Target, a heavy-metal-associated domain-containing protein from Desulfovibrionaceae: MNLSTLMTLRDHLKIQHHVPGRIRIKFTPALLADPRAMALRDKTTDLPAFVREVRVNVFTRDIVIEYDPKAVVPEALHEALTTADQERLSELAAQFETV

Starting antibody Fv (heavy chain H: and light chain L:, each numbered sequentially): VH: EVQLVESGGGVVQPGGSLRLSCVASGFTFSNYSMNWVRQAPGKGLEWVAFVMGNGDEKYYAESVRGRFTISRDDSKNTVFLQMDSLRPEDTAIYYCAKDLTSIGDTYFKFGFDHWGQGTLVTVSS VL: QSALTQPASVSGSPGQSITISCTGTTSNIIGNNAVSWYQQHPGKAPKAIIFDNSNRPSGISNRFSGSKFGNTASLTISGLQAEDEADYYCAAPLTLVTVLFGGGTKVTVL

A model of the two together, with the target as the first chain:
Amino acid sequence: MNLSTLMTLRDHLKIQHHVPGRIRIKFTPALLADPRAMALRDKTTDLPAFVREVRVNVFTRDIVIEYDPKAVVPEALHEALTTADQERLSELAAQFETV
Amino acid sequence: EVQLVESGGGVVQPGGSLRLSCVASGFTFSNYSMNWVRQAPGKGLEWVAFVMGNGDEKYYAESVRGRFTISRDDSKNTVFLQMDSLRPEDTAIYYCAKDLTSIGDTYFKFGFDHWGQGTLVTVSS
Amino acid sequence: QSALTQPASVSGSPGQSITISCTGTTSNIIGNNAVSWYQQHPGKAPKAIIFDNSNRPSGISNRFSGSKFGNTASLTISGLQAEDEADYYCAAPLTLVTVLFGGGTKVTVL
């Protein structure tokens, strides 16, 4: 699962709980039938170095991301998953690729 | 022992309706998504419909969207397929299939680990 | 119009090994997804023989093995026996909840 792919799905994501190092996300039912969401189930071979684990539960529609909060500012990750600004999203995605 | 037993197949005219049932036993039914898969005579397998375990989320193949409705009654361990506006191309054996992945799993595994015997639906005038 | 392509038929003699291919017609359908395989004898329901590309359910002979390379999954049957004569289907998820089957392969034991 690729973080930039997750960011492209952000209109279907709602952050339920975020502490430094761990973020819990609920996704809408529409994503269950969206082919782009297949990345959520795949082996996490292309994750950024700052991501430690991604868990997905299709039944509860939950995504849990565990990450290194010393390597990435938690507020930046939060913004990347919530912003409606395409230019800001591109800027954040580029930042995560250099971490 | 997991068992899935389909019933409700029969012969109907085009435009008619039929309701299929699949009674499950041998597992905690509400923890698993259920599917209908059909096979026209001499043809391959075609996924038809999905209903999520312990939930109301439902999905359909485009060929049946708007005509078929999947549902489940967890108190009776039963999944249903209501088939309306039937067409000759809906003629098939209809199988009930259990998803491999339980609601309690923290990761997704793909597959249909148990299948019923099938029930035949014939749509002809 | 299956997005998963299988040969229509494959044949072999008893004791031989045969391989059935399953190729996605769109990039990464197979490469990014777990593939399952089903055996169906005439007049019978399908039976799962491989999950998660290569995992055999309990009770399935180790003569059946699955593998994946690129956008192609393969089912290999070694030590071919008369009871292996059946139709074989690959399947892959298209989305988190929807499924695509291959067109099926008839295996004939000569």
């Amino acid at each position: 699962m690729n973080l930039s792919t997750l960011m492209t799905l952000r209109d279907h994501l709602k952050i339920q709980h975020h502490v430094p190092g761990r973020i819990r996300i609920k996704f809408t039912p529409a994503l269950l039938a969206d082919p782009r969401a297949m990345a959520l189930r795949d082996k996490t071979t292309d994750l950024p170095a700052f991501v430690r684990e991604v868990r997905v539960n299709v039944f509860t529609r939950d995504i849990v991301i565990e990450y290194d909060p010393k390597a990435v500012v938690p507020e930046a990750l939060h913004e990347a998953l919530t912003t409606a600004d395409q230019e800001r999203l591109s800027e954040l995605a580029a930042q995560f690729e250099t971490v | 022992e997991v068992q899935l037993v389909e019933s409700g197949g029969g012969v109907v005219q085009p435009g008619g309706s039929l309701r299929l049932s699949c009674v499950a036993s041998g597992f905690t039914f509400s923890n698993y998504s259920m599917n209908w898969v059909r096979q026209a005579p001499g043809k391959g397998l075609e996924w038809v419909a999905f209903v999520m375990g312990n939930g109301d989320e439902k999905y359909y193949a485009e060929s049946v969207r708007g005509r078929f409705t999947i549902s489940r009654d967890d108190s009776k361990n039963t999944v249903f397929l209501q088939m309306d506006s039937l067409r000759p191309e809906d003629t098939a054996i209809y199988y009930c299939a259990k998803d491999l992945t339980s609601i309690g799993d923290t990761y997704f595994k793909f597959g249909f680990d148990h299948w019923g015997q099938g029930t035949l639906v014939t749509v002809s005038s | 119009q299956s997005a998963l392509t299988q040969p229509a038929s494959v044949s072999g003699s008893p004791g031989q090994s045969i391989t059935i291919s399953c190729t996605g017609t769109t990039s990464n359908i197979i490469g990014n997804n777990a593939v399952s395989w089903y055996q169906q004898h005439p007049g019978k329901a399908p039976k799962a023989i491989i999950f998660d590309n290569s995992n055999r359910p309990s009770g399935i002979s180790n003569r059946f093995s699955g593998s994946k390379f690129g956008n192609t999954a393969s089912l290999t049957i070694s030590g071919l026996q008369a009871e292996d004569e059946a139709d074989y289907y690959c399947a892959a998820p298209l989305t988190l909840v929807t499924v695509l089957f291959g067109g099926g392969t008839k295996v004939t034991v000569l």

All structures and outcomes described here are computational predictions, and none has been checked by experiment.

## Candidate 1: H:T106E + L:L96F

The substitutions H:T106E + L:L96F were predicted to diminish binding sharply relative to the starting design. H:T106, in CDR-H3, had only grazed target residues R55 and V56. L:L96, in CDR-L3, had been surrounded by target F27, L32, A37, M38, R41 and V58, and its backbone had hydrogen-bonded to that of L32. The variant could not be placed reliably on the target, so its contacts were unknown and the loss could not be assigned to either substitution. The starting design remained the current lead.

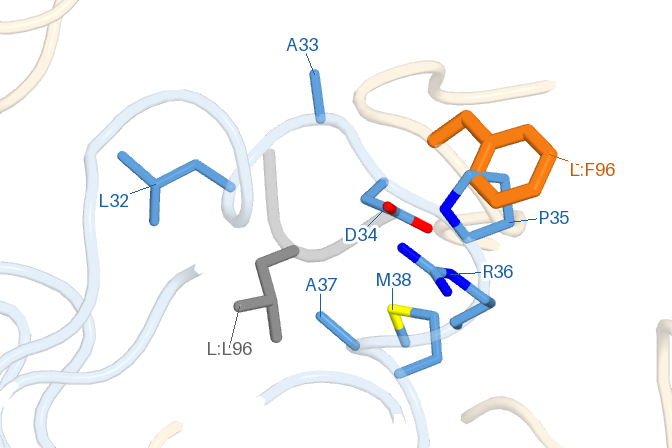
L:L96F laid onto the earlier design's pose beside target L32, A37 and M38, with the old side chain in gray, the new one in orange and target residues in blue. Only one of the repeated predictions is pictured each time, with dashes for its possible hydrogen bonds; a bond that most other predictions lack is treated as absent in the text.

## Candidate 2: H:E57D + H:I103L

With H:E57D + H:I103L, computed binding went down. In CDR-H2, H:E57 had rested against target P29 and L32, whereas the shorter aspartate gave up those contacts and formed a salt bridge with R61. In CDR-H3, leucine preserved the contact of H:I103 with target F59 but not its backbone hydrogen bond to N57. The new charge pair apparently did not make up for the other changes, although their separate costs were unresolved. Neither substitution was kept.

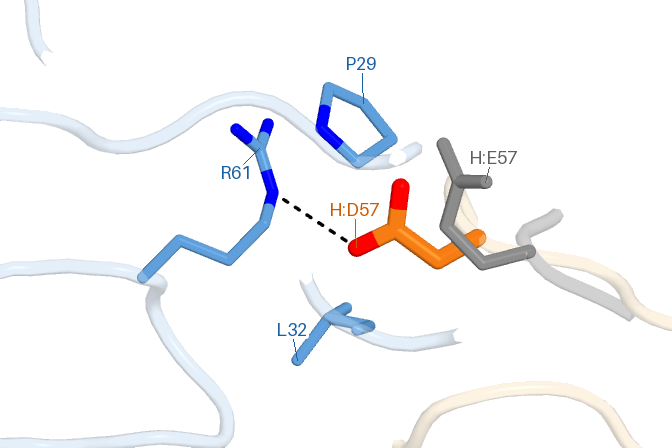
H:E57D with target P29, L32 and R61.

## Candidate 3: L:L96F

On its own, L:L96F ranked far worse than the current lead. The leucine had occupied a largely hydrophobic site bordered by target F27, L32, A37, M38 and V58, and its replacement left no dependable model of the complex. This substitution was therefore sufficient to produce a loss like that of candidate 1. The larger, more rigid ring may have been hard to accommodate with the surrounding loops as they stood, but no contacts were available to confirm this. The starting design was retained.

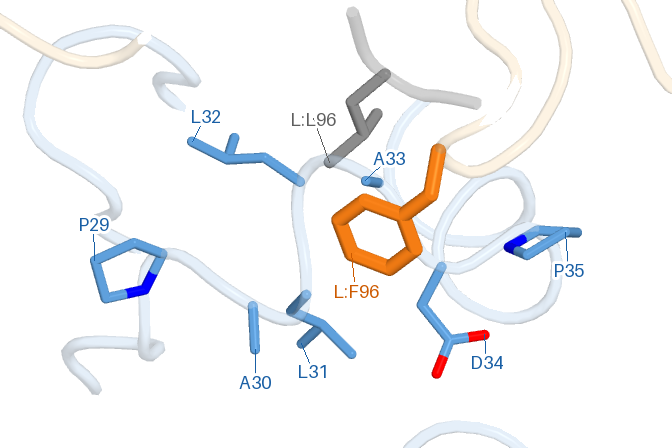
L:L96F laid onto the earlier design's pose, near target residues P29 to P35.

## Candidate 4: L:I30L + L:P93Q

The pair L:I30L + L:P93Q was predicted to boost binding. Position L:30, in CDR-L1, made no consistent contact with the target as either isoleucine or leucine. In CDR-L3, glutamine kept the contact that L:P93 had made with target M38 and added a hydrogen bond to R41. Elsewhere, H:M52 gained a contact with target V58, and H:F108 lost its contact with R41.

Glutamine offers a hydrogen-bond acceptor that suits arginine, and removing a proline can also relax a loop. Either effect could have helped, but an indirect contribution from L:I30L could not be excluded. Both substitutions were carried forward in the new current lead.

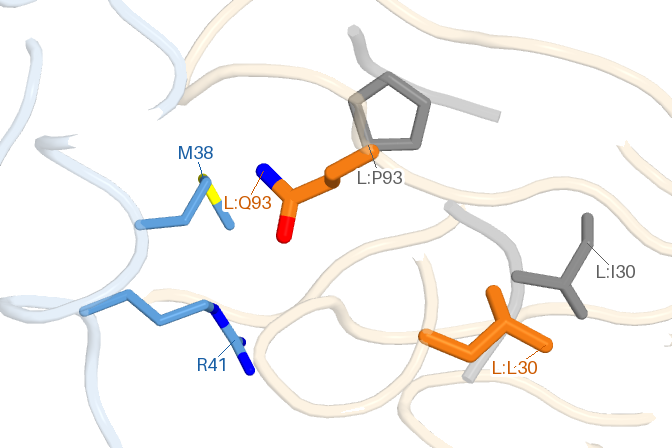
L:P93Q and L:I30L, with target M38 and R41.

## Candidate 5: H:T106E

H:T106E was inferior to the current lead by the score. The threonine had lain at the edge of target R55. Glutamate packed against that arginine but also brought its negative charge close to target E53. Repulsion between the carboxylates was a plausible cause of the decline, which occurred even though H:T101, H:I103 and H:F108 gained contacts with target F59, N57 and R41, respectively. The substitution was discarded.

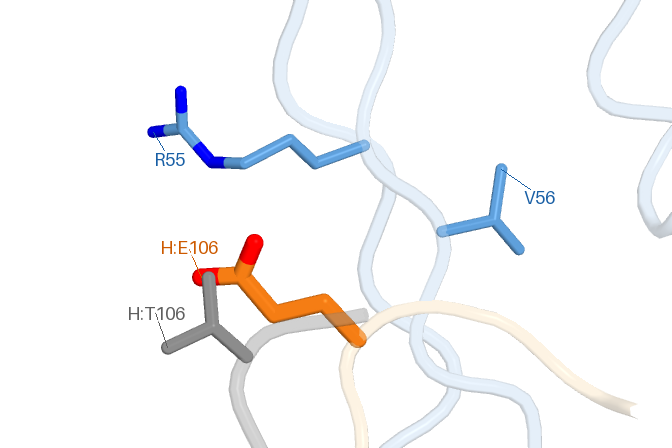
H:T106E with target R55 and V56.

## Candidate 6: H:I103S + L:N32G

Computed binding was essentially unchanged by H:I103S + L:N32G. Serine at H:103 still touched target F59, and its backbone hydrogen-bonded to N57. In CDR-L1, L:N32 had packed against target M38, while glycine only brushed M38, R41 and D42. H:M52 also lost its contact with target V58. Neither original side chain appeared indispensable, though opposing effects might have cancelled. The current lead was unchanged.

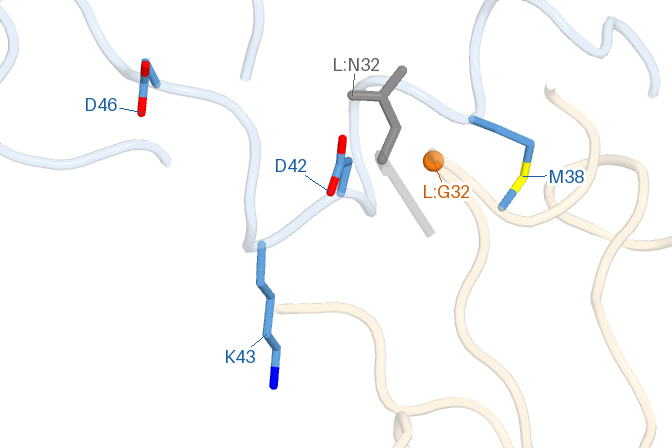
L:N32G with target M38, D42, K43 and D46.

## Candidate 7: H:T101V + H:I103K

The CDR-H3 substitutions H:T101V + H:I103K ranked about level with the current lead. Valine at H:101, like threonine, made only marginal contact with target F59. Lysine at H:103 maintained the packing on F59, presumably through its aliphatic portion, and made the backbone hydrogen bond to N57. H:F108 regained target R41, while H:Y107 lost its packing on R55. Together with candidate 6, this suggested that the contact with F59 tolerated quite different side chains at H:103. The pair was not adopted.

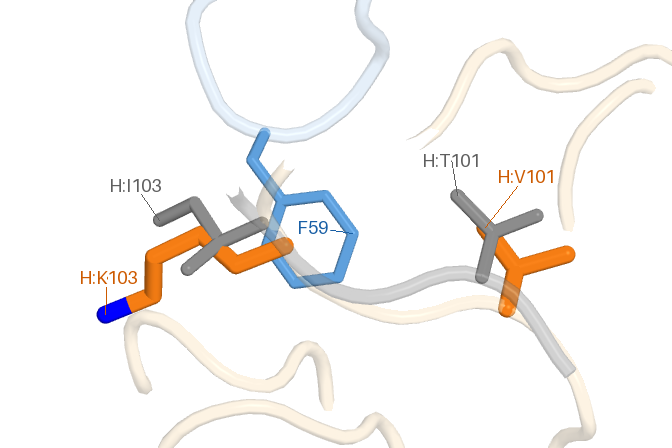
H:I103K and H:T101V, with target F59.

## Candidate 8: L:N33V

The L:N33V variant was predicted to bind more weakly. The CDR-L1 asparagine had packed against target M38, but the branched valine made only glancing contact with M38 and R41. The heavy chain's contacts shifted as well: H:Y107 lost both its hydrogen bond to target E53 and its packing on R55, and H:M52 lost V58. Gains by H:T101, H:I103 and H:F108, the same as in candidate 5, did not compensate. The asparagine may thus have helped to set the position of the whole Fv, and it was retained.

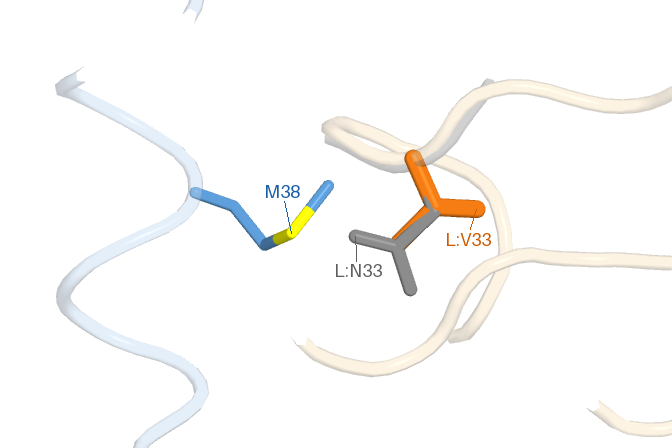
L:N33V beside target M38, with the old binder laid onto the new pose.

## Candidate 9: H:S102L

H:S102L ranked worse than the current lead. The CDR-H3 serine had been in slight contact with target F59, and leucine made no persistent contact at all. H:F108 picked up target R41, but H:Y107 again lost its hydrogen bond to E53. The added hydrophobic bulk found no partner and may have disturbed the loop that presented the tyrosine. Serine was kept.

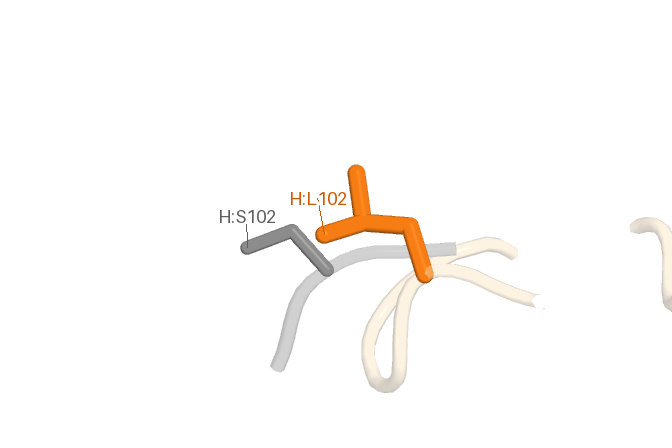
H:S102L, with no target residue close enough to be drawn.

## Candidate 10: L:G31D + L:L94Y

The combination L:G31D + L:L94Y made little difference to predicted binding. In CDR-L1, L:G31 had been just within reach of target D46, and aspartate had no stable contact. In CDR-L3, L:L94 had skimmed target P35 and M38, whereas tyrosine packed against P35. Aromatic rings often pair well with proline, but this contact at the rim brought no net benefit alongside L:G31D. Neither substitution was carried forward.

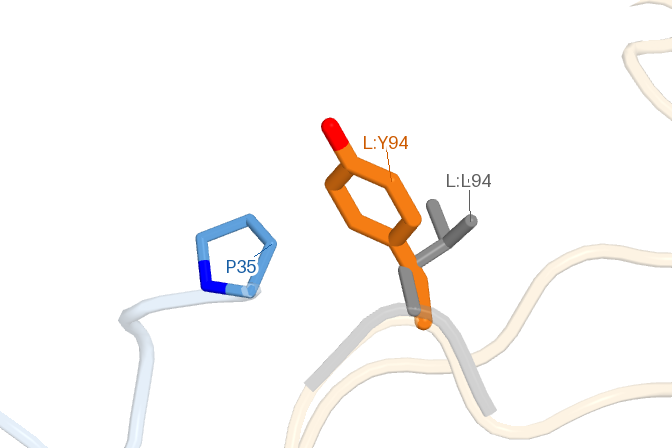
L:L94Y with target P35.

## Candidate 11: H:Y59D

Computed binding fell with H:Y59D. The CDR-H2 tyrosine had lain against target A33, which the much shorter aspartate scarcely reached. H:Y107 also lost its packing on target R55, while H:F108 gained R41. That same exchange had accompanied no net change in candidate 7, so the likelier cause was the replacement of an aromatic surface by a charge beside a nonpolar helical residue. The current lead kept its tyrosine.

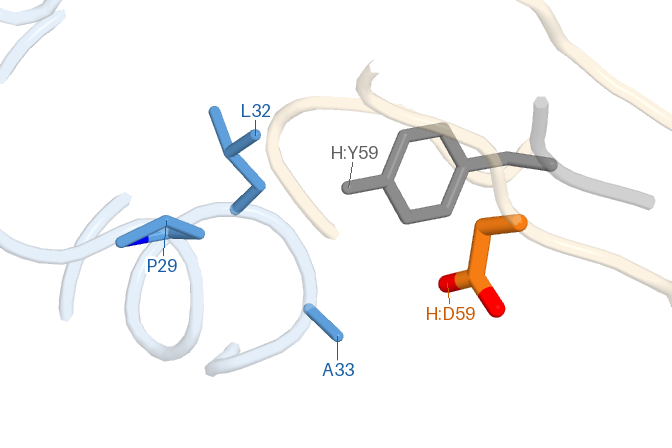
H:Y59D with target P29, L32 and A33.

## Candidate 12: L:N33Y + L:V97L

L:N33Y + L:V97L was markedly inferior by the score. L:N33 had contacted target M38, and L:V97, in CDR-L3, had contacted L32 and A33. Both substitutions enlarged side chains that already touched the target, so crowding was a possible explanation. No reliable binding geometry emerged, however, and the two effects could not be separated. Both were dropped.

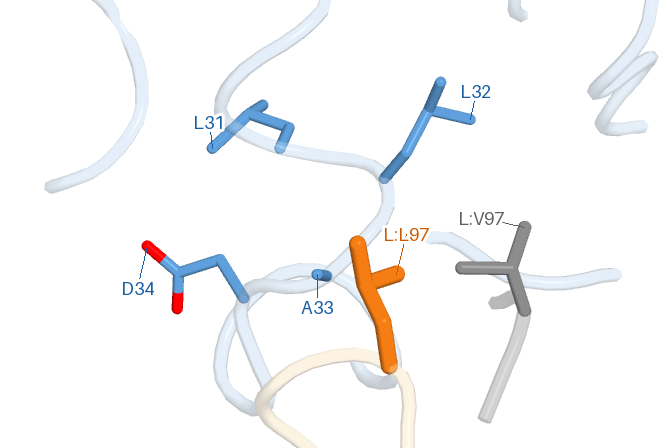
L:V97L laid onto the earlier design's pose, beside target L31, L32, A33 and D34.

## Candidate 13: H:E57Q + L:L96G

The variant carrying H:E57Q + L:L96G was predicted to bind far more weakly. In the current lead, H:E57 touched target L32, and L:L96 packed among F27, L32, A37, M38 and V58. The modelled complex was too uncertain for new contacts to be assigned. Glycine would have emptied this hydrophobic site and loosened a backbone that hydrogen-bonded to L32. That made it the more likely cause, although H:E57Q was not tested alone. The current lead stood.

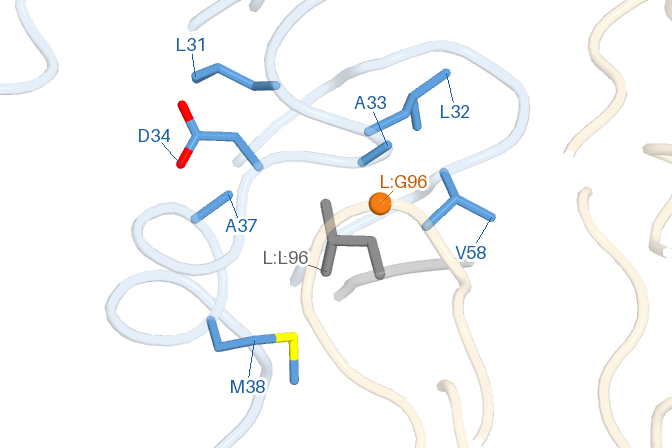
L:L96G laid onto the earlier design's pose, near target L32, A37, M38 and V58.

## Candidate 14: H:T101D + L:L96Y

Computed binding dropped steeply with H:T101D + L:L96Y. H:T101 had made little contact beyond the edge of target F59, while L:L96 had filled the site between L32, M38 and V58. Again the model settled on no credible arrangement of the complex. A tyrosine hydroxyl may have been costly to bury among nonpolar residues, or the new charge may have altered CDR-H3, and the result did not distinguish between these explanations. Neither substitution was retained.

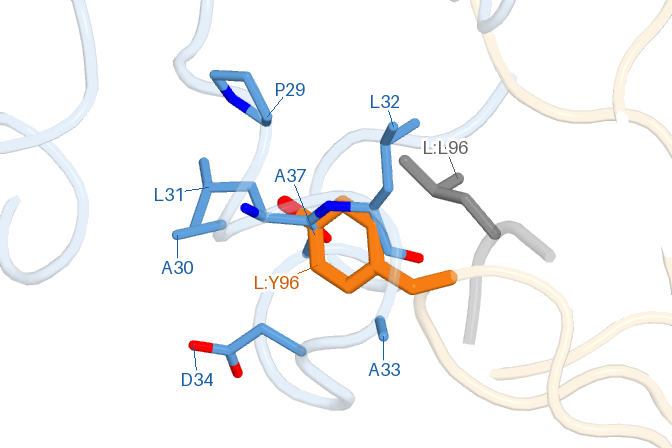
L:L96Y laid onto the earlier design's pose, near target residues including L32, A33 and A37.

## Candidate 15: L:L96F

Introduced into the current lead, L:L96F was predicted to bind more tightly. Phenylalanine preserved the leucine's contacts with target F27, L32, A37, M38 and V58, as well as the backbone hydrogen bond to L32, and extended to R41 and V56. The ring appeared to fill the site more completely, outweighing the loss of contacts between H:M52 and target V58 and between H:E57 and L32.

The same substitution had been strongly unfavorable in candidate 3, which differed only in lacking L:I30L + L:P93Q. Its predicted benefit therefore depended on that background. Replacing the nearby proline may have let CDR-L3 adjust to the ring, but this was not isolated. L:L96F was carried forward.

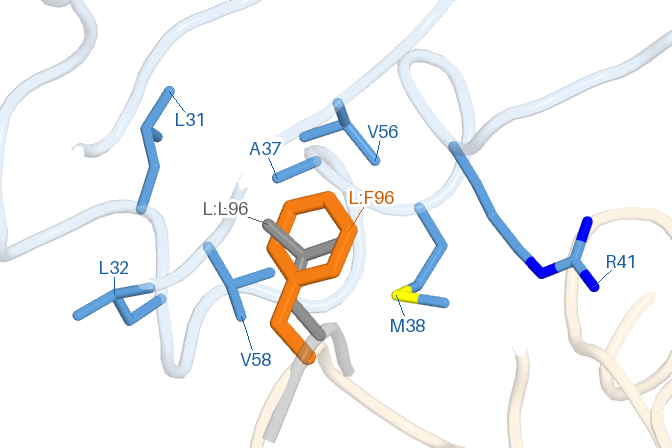
L:L96F with target L31, L32, A37, M38, R41, V56 and V58.

## Final design and preferences of the target

Candidate 15, combining L:I30L + L:P93Q + L:L96F, was the best design overall. It ranked far better than the starting design, and its interface was predicted with moderate confidence.

Final sequence: VH: EVQLVESGGGVVQPGGSLRLSCVASGFTFSNYSMNWVRQAPGKGLEWVAFVMGNGDEKYYAESVRGRFTISRDDSKNTVFLQMDSLRPEDTAIYYCAKDLTSIGDTYFKFGFDHWGQGTLVTVSS VL: QSALTQPASVSGSPGQSITISCTGTTSNILGNNAVSWYQQHPGKAPKAIIFDNSNRPSGISNRFSGSKFGNTASLTISGLQAEDEADYYCAAQLTFVTVLFGGGTKVTVL

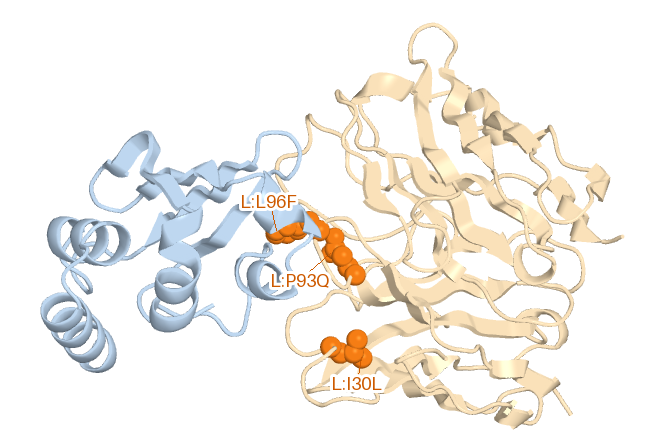
The whole final complex, with the target in pale blue, the binder in pale orange and the side chains that differ from the start as orange spheres.

The predictions favored a large nonpolar side chain at L:96, seated among target F27, L32, A37, M38, V56 and V58. Phenylalanine was preferred to leucine only with L:L30 and L:Q93 present. L:Q93 still touched target M38 in the final model, though its hydrogen bond to R41 was no longer seen. The flanking L:T95 and L:V97 lay along the stretch from target L32 to P35, and both L:T95 and L:F96 hydrogen-bonded to the backbone of L32.

Around this center, the predictions favored tyrosine over aspartate at H:59, against target A33, and asparagine over valine at L:33, against M38. H:M52 and H:F108 added hydrophobic cover over target L32, V56, V58 and F59. Polar support came from H:Y107 with target E53, L:N32 with K43 and a salt bridge from L:D52 to R41, although H:M52, H:Y107, H:F108 and L:D52 were never varied. H:103 appeared permissive.

The predictions argued against an acidic residue at H:106 near target E53 and against a bulky hydrophobe at H:102. Glycine or tyrosine at L:96 and joint enlargement of L:33 and L:97 also warranted caution, though each was seen only in a double substitution.